The site on barstar, the barnase inhibitor (here from Actinomycetes), posed a mixed chemical problem. Aromatic rings and prolines lay among many acidic and a few basic side chains, so a binder had to cover nonpolar surface while accommodating nearby charges.

Target sequence: MLPVMAKTLLRRRDGTFGALDETARTRRGEYVEGAIVLTVWGVEVLDTTLWDDVDHLWGYLADIVEDLVDGKDGGTYFPDQPVELSFRNIPREHVVVSVRAGEEKRTAAAPKDALLDALRTAGNEFFDWLDHVAPVDSGRERAKLNHRR

Starting 94-residue minibinder: PSELLARLESVEARIRASPDADSPENQDLLEKIAKRRAIIRQVLAEQGDEVPDDFSALRQFRARTSRSGSERDPWARAREARFLAELEALEERY

Predicted complex (target, then binder):
């Protein structure tokens, strides 16, 4: 079992979730409804119940990856709901991932390099898909995801 | 109570009272309304007794996002405009 796994699912009109679909197209200015599923040691700290505008959320995560690589903590609220996602560096090259939604809180500690690898892999896959299906250029977001010291 | 919160609650009640309230489309609208009410409630709870207006609450919430959220002011305004246009359309429909 990998220590950290991340993937992006798209929300369909009937409220179900599916994989990134190469035939889907979005218009300029449309948001992408979906979910980022993040699992740390088998615990889903993010799941489909926290669906949101994943095009914006991936942008926020790209900033967070850049911050983590630079030795900073990272965090954000979700684009369209009061869910707080935070990443705090702790000793032994680990990061505490915390998700707070109302009174519910999920917390897990991940090896930092495994977390960065999972976020980079899933984030680059999402932006490759987005650039294919929408008239956008995600170069800045990809540069942040792939940032190295 | 906040004006925007009261408008959202009014539209929610009208959707629930409609003949097709249980349709997948209307259930999706109710879920989106609930998320937007939650943002406003969170900001009101954090401000204590007073928030100058509902749009101040939304702006305060967005300022707590990452750099990309803050640096995307034109997109933040577009999101607010979409929110209001959708609310106005729902108020007219129901």
């Amino acid at each position: 079992m990998l220590p950290v796994m991340a993937k992006t699912l798209l929300r369909r009109r009937d409220g179900t979730f599916g994989a990134l679909d190469e035939t889907a197209r979005t218009r300029r200015g449309e948001y992408v409804e979906g979910a980022i599923v993040l699992t740390v040691w088998g615990v889903e700290v993010l799941d489909t119940t926290l669906w949101d505008d994943v095009d914006h959320l991936w942008g926020y995560l790209a900033d967070i990856v850049e911050d983590l690589v630079d030795g900073k903590d990272g965090g954000t609220y979700f684009p369209d709901q009061p869910v707080e996602l935070s990443f705090r560096n702790i000793p032994r090259e680990h990061v505490v991932v915390s998700v707070r939604a109302g009174e519910e809180k999920r917390t897990a500690a991940a090896p930092k390099d495994a977390l960065l690898d999972a976020l980079r892999t899933a984030g680059n896959e999402f932006f490759d898909w987005l650039d294919h299906v929408a008239p956008v250029d995600s170069g800045r977001e990809r540069a942040k995801l792939n940032h190295r010291r | 109570p906040s004006e925007l919160l009261a408008r959202l609650e009014s539209v929610e009640a009208r959707i629930r009272a409609s003949p097709d309230a249980d349709s997948p489309e209307n259930q999706d609208l109710l879920e989106k309304i609930a998320k937007r009410r939650a943002i406003i409630r969170q900001v009101l709870a954090e401000q204590g007794d007073e928030v100058p207006d509902d749009f101040s609450a939304l702006r305060q919430f967005r300022a707590r996002t990452s750099r990309s959220g803050s640096e995307r002011d034109p997109w933040a305004r577009a999101r607010e405009a979409r929110f209001l246009a959708e609310l106005e359309a729902l108020e007219e429909r129901y």

All structures and outcomes were computed, and none was measured in a laboratory. Each round compared one or two binder swaps with the current lead, initially the starting design.

Phe61Gln, in round 1, was computed to be unfavorable. From helix 3, the phenylalanine had packed against the target's Tyr77, Gln81 and Pro82, whereas the variant could not be placed reliably. A polar amide probably substituted poorly for the ring.

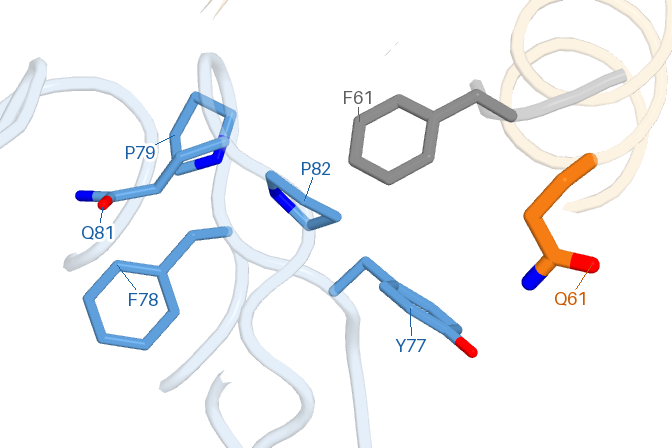
Phe61Gln overlaid on the earlier pose near target Tyr77, Gln81 and Pro82, with the old side chain gray, the new one orange and target residues blue. These views use one predicted model apiece and draw its polar contacts as dashes; the description keeps to bonds found in a majority of the models.

Round 2 tested Arg64Glu, also computed to be unfavorable. This helix 3 arginine had rested on the target's Tyr77, and glutamate left the binding mode uncertain. A shorter, negative side chain may have suited the ring and its acidic surroundings poorly.

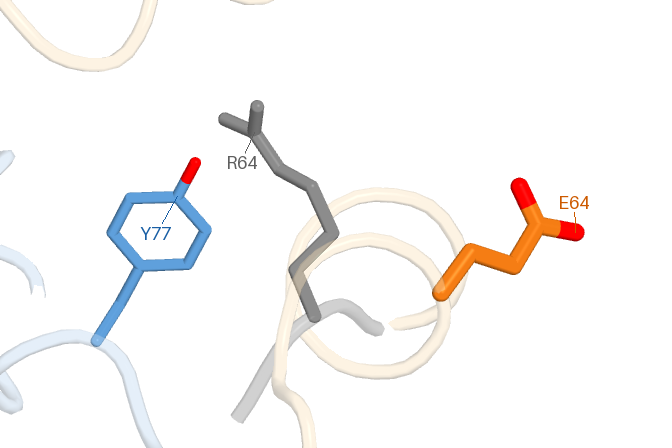
Arg64Glu beside target Tyr77.

Glu31Pro with Ala38Ile, both in helix 2, gave an unfavorable prediction in round 3. Glu31 had engaged the target's Arg11 and Trp51, and Ala38 its Pro82. No dependable pose remained. Proline can distort a helix and isoleucine adds bulk, but their effects were not separated.

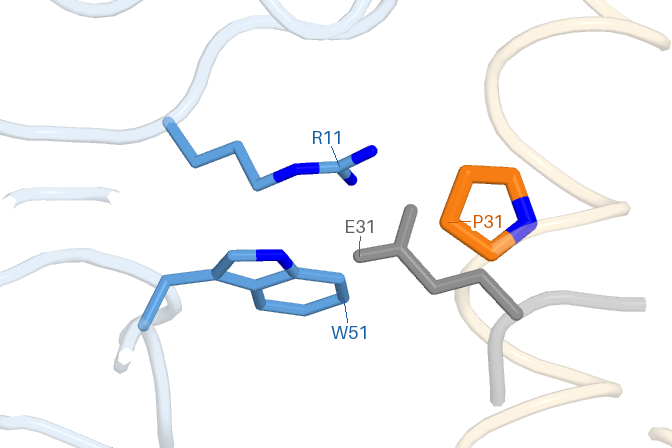
Glu31Pro near target Arg11 and Trp51.

In round 4, Lys35Arg plus Phe61Val was computed to be unfavorable. Lys35, in helix 2, had hydrogen-bonded to the backbone of target Trp51 while packing against that residue and Gln81. The variant's placement was uncertain, and either the broader cation or the loss of the Phe61 ring could have been responsible.

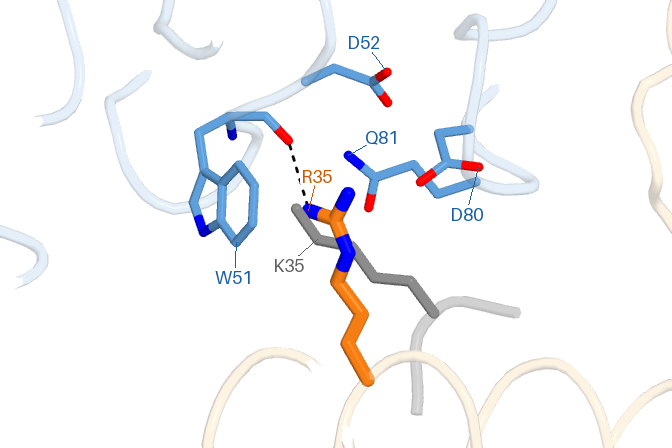
Lys35Arg near target Trp51, Asp80 and Gln81.

Arg64Met made essentially no computed difference in round 5 and was not kept. Methionine packed on the target's Tyr77 as arginine had, suggesting that a long, flexible chain mattered more than positive charge. Elsewhere, binder Trp75 gained packing and Thr65 lost some.

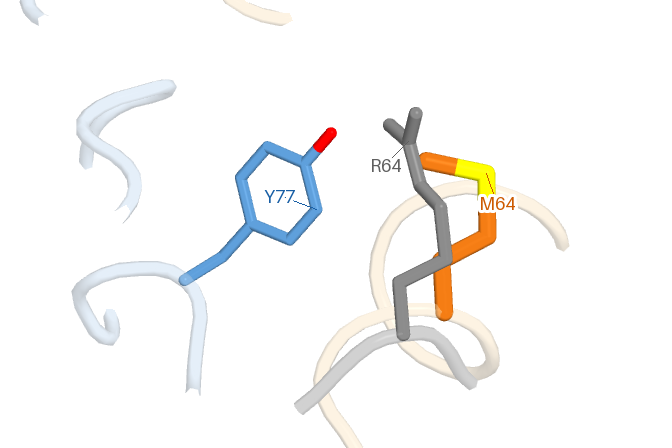
Arg64Met beside target Tyr77.

Round 6 combined Lys35Val with Arg64Ile and was computed to be strongly unfavorable. Long side chains that had reached the target's Trp51, Gln81 and Tyr77 became shorter, branched ones, and no credible pose emerged. Lost reach was a plausible cause at either position.

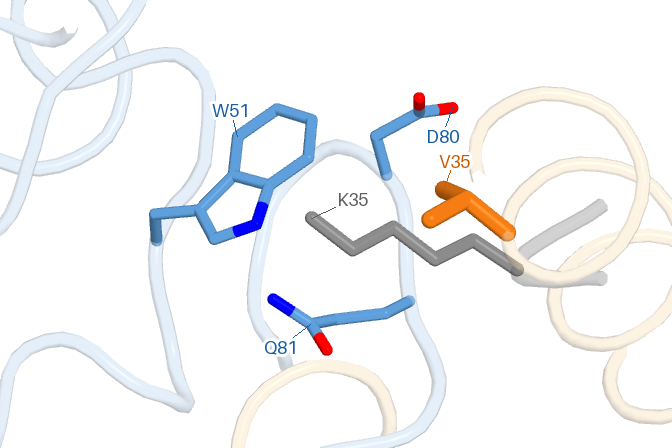
Lys35Val overlaid on the earlier pose near target Trp51, Asp80 and Gln81.

For Ala38Thr, in round 7, the prediction was unfavorable. Alanine had sat against the target's Pro82, and threonine left the complex poorly defined. The spot may have had little room for a branched side chain.

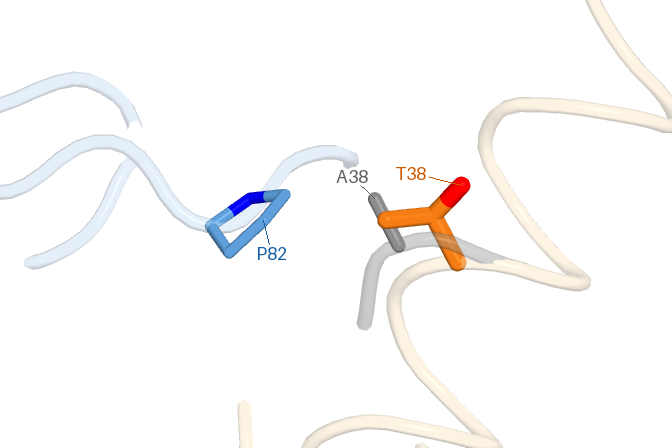
Ala38Thr beside target Pro82.

Lys35Asn alone, in round 8, was computed to be strongly unfavorable, with no reliable placement. Asparagine can donate hydrogen bonds, but probably lacked the length to lie along the target's Trp51 and Gln81 and still reach the backbone.

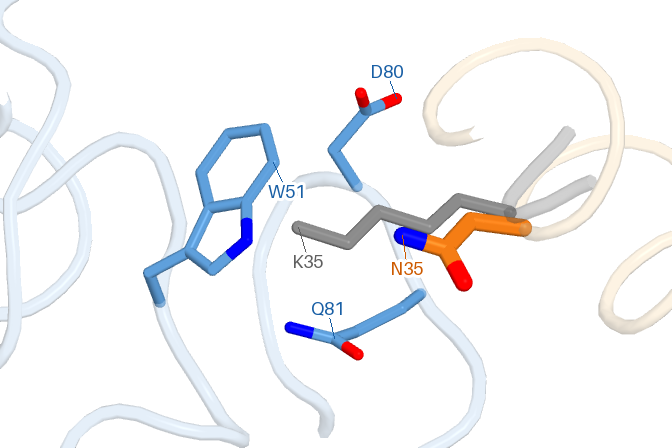
Lys35Asn overlaid on the earlier pose near target Trp51, Asp80 and Gln81.

Round 9 paired Glu31Thr with Gln60Glu, was computed to be favorable, and supplied the current lead. Threonine kept the packing on target Trp51 but gave up the hydrogen bond to it and the salt bridge to Arg11. Binder position 60, in helix 3, made no persistent contact before or after. Elsewhere, binder Thr65, Trp75 and Arg82 gained contacts with target Tyr77, Gly59 and Asp53, respectively. This round alone could not credit either swap.

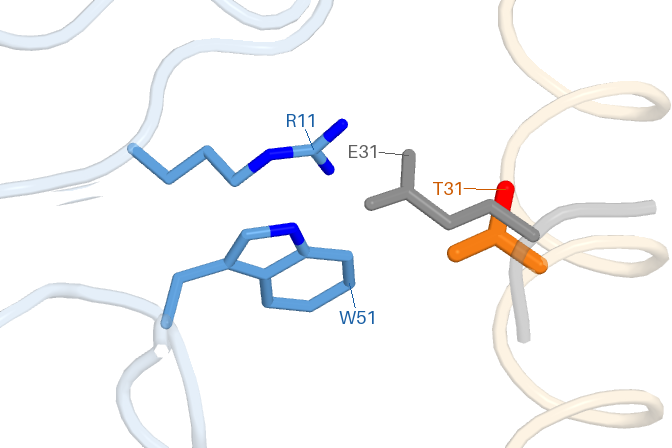
Glu31Thr near target Arg11 and Trp51.

Lys35Tyr with Glu86Val drew a strongly unfavorable prediction in round 10, and the pose became uncertain. Glu86, in helix 4, had only grazed the target's Tyr31. Losing the lysine's bond to the Trp51 backbone seemed the likelier cause, although it was not isolated.

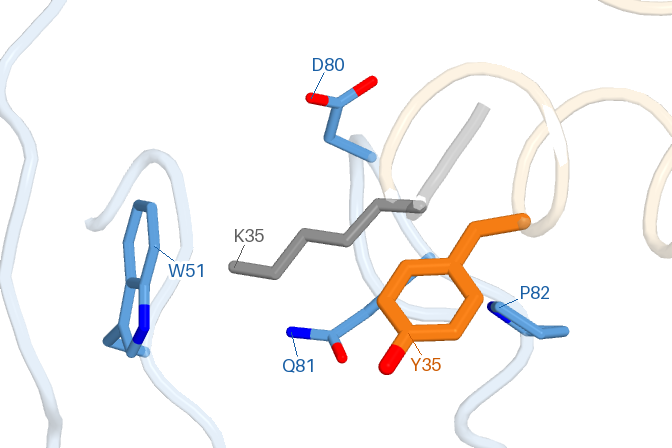
Lys35Tyr near target Trp51, Asp80, Gln81 and Pro82.

In round 11, Arg82Trp was computed to be unfavorable. The helix 4 arginine had packed on target Tyr31 and paired with Asp53. Tryptophan covered Tyr31 and Glu30 but could form no salt bridge, and the added packing apparently did not compensate.

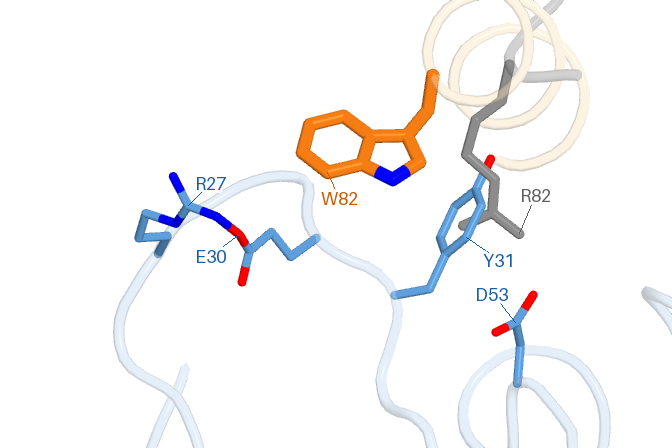
Arg82Trp near target Glu30, Tyr31 and Asp53.

The reversal Thr31Glu, in round 12, was computed to be unfavorable. Glutamate recovered its salt bridge to target Arg11 and its hydrogen bond to Trp51, while binder Trp75 lost touch with target Gly59. Because binder Glu60 remained, this isolated a preference for threonine, which the local contacts did not explain.

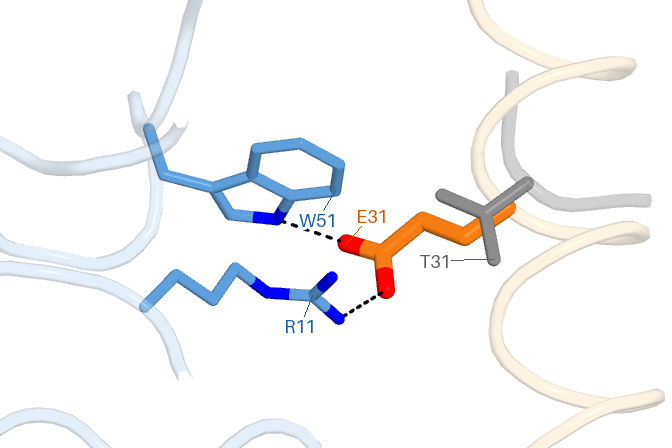
Thr31Glu near target Arg11 and Trp51.

Round 13 introduced Trp75Arg, which was computed to be favorable and was carried forward. In helix 4, tryptophan had lain against the target's His56, Gly59 and Tyr60, whereas arginine formed a salt bridge with its Glu141. Charge pairing may have suited this area better, although other contacts also changed: binder Phe61 and Arg79 gained packing, and Arg82 lost its bridge to target Asp53.

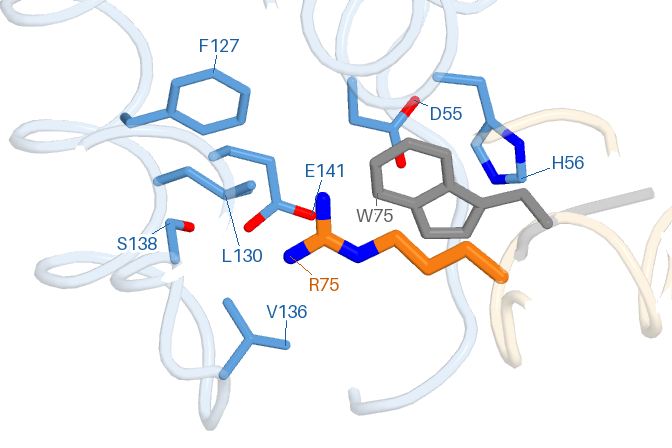
Trp75Arg near target Asp55, His56 and Glu141, with the old binder laid onto the new pose.

Lys35Met together with Arg79Lys was computed to be strongly unfavorable in round 14. Methionine retained the packing on target Trp51 and Gln81 but not the backbone hydrogen bond. In helix 4, Lys79 still paired with target Asp53 and Asp80 and touched Tyr31, yet lost the arginine's packing on His56 and Pro79 and its bond to the Pro79 backbone. Preserving charge at one position and packing at the other was apparently insufficient.

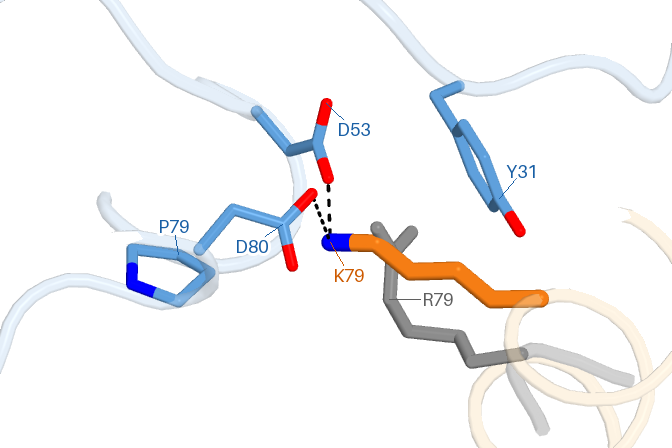
Arg79Lys near target Tyr31, Asp53, Pro79 and Asp80, with the old binder laid onto the new pose.

An unfavorable prediction followed Gly69Met plus Arg79Phe in round 15. Binder loop position 69 had no lasting contact in either form. Phenylalanine merely brushed the target's Pro79 and Asp80, forfeiting the arginine's salt bridges and hydrogen bond, which made it the likelier cause.

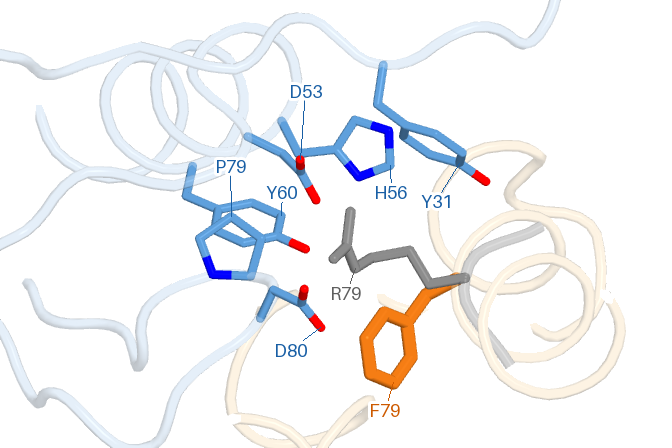
Arg79Phe near target Tyr31, Asp53, Pro79 and Asp80.

Round 16, Arg67Leu with Arg75Phe, was computed to be unfavorable. The binder's loop arginine had paired with target Asp63, Glu66 and Asp67, while leucine only skimmed target Asp73 and Gly74. Phe75 exchanged the bridge to target Glu141 for packing on His56 and Tyr60. The binder shifted, and Phe61 lost contact with target Gln81 and Pro82. Removing both cations probably loosened the modelled hold on this acidic face.

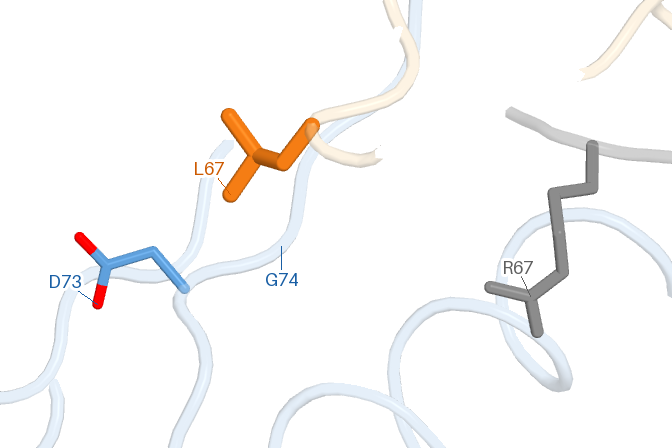
Arg67Leu near target Asp73 and Gly74, with the old binder laid onto the new pose.

Asp28His, in round 17, was computed to be favorable and was kept. This helix 2 aspartate had paired with target Arg11 but lay close to the like-charged Glu33. Histidine hydrogen-bonded to both and packed on Trp51, plausibly relieving repulsion while covering more surface.

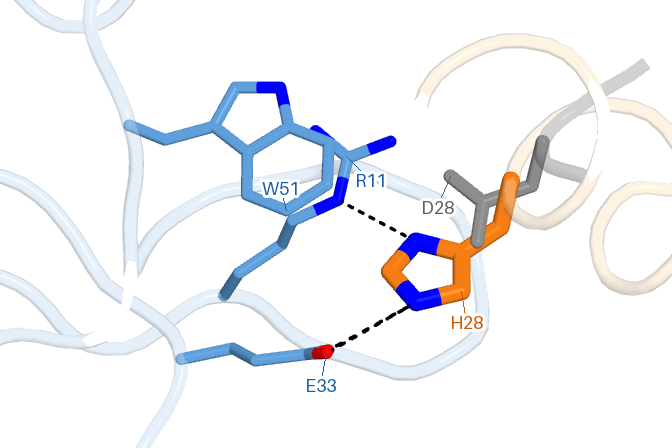
Asp28His near target Arg11, Glu33 and Trp51.

The best design therefore carried Asp28His, Glu31Thr, Gln60Glu and Trp75Arg. It was computed to be far more favorable than the start, with a confidently predicted interface.

Final sequence: PSELLARLESVEARIRASPDADSPENQHLLTKIAKRRAIIRQVLAEQGDEVPDDFSALREFRARTSRSGSERDPRARAREARFLAELEALEERY

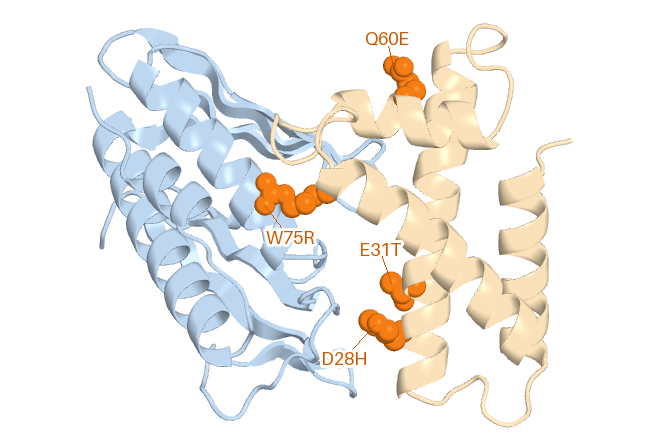
The final complex, with the target pale blue, the binder pale orange and side chains differing from the start as orange spheres.

Overall, the predictions favored a binder that packed against the target's rings and met its acidic patches with arginines. Around target Trp51, they favored histidine at binder position 28, threonine over glutamate at 31, and especially lysine at 35, where every variant fared worse, though only asparagine was tested alone. Against target Tyr77, Gln81 and Pro82, they favored a small alanine at binder position 38, phenylalanine at 61, and a long, unbranched arginine or methionine at 64.

On the acidic face, the predictions favored arginine at binder positions 75 and 82 and, on evidence from paired swaps only, at 67 and 79. The benefit of binder Glu60 remained unresolved. They argued against shortening Lys35, enlarging Ala38, making position 61 polar, placing an acid at 28, 31 or 64, and trading these arginines for hydrophobic side chains.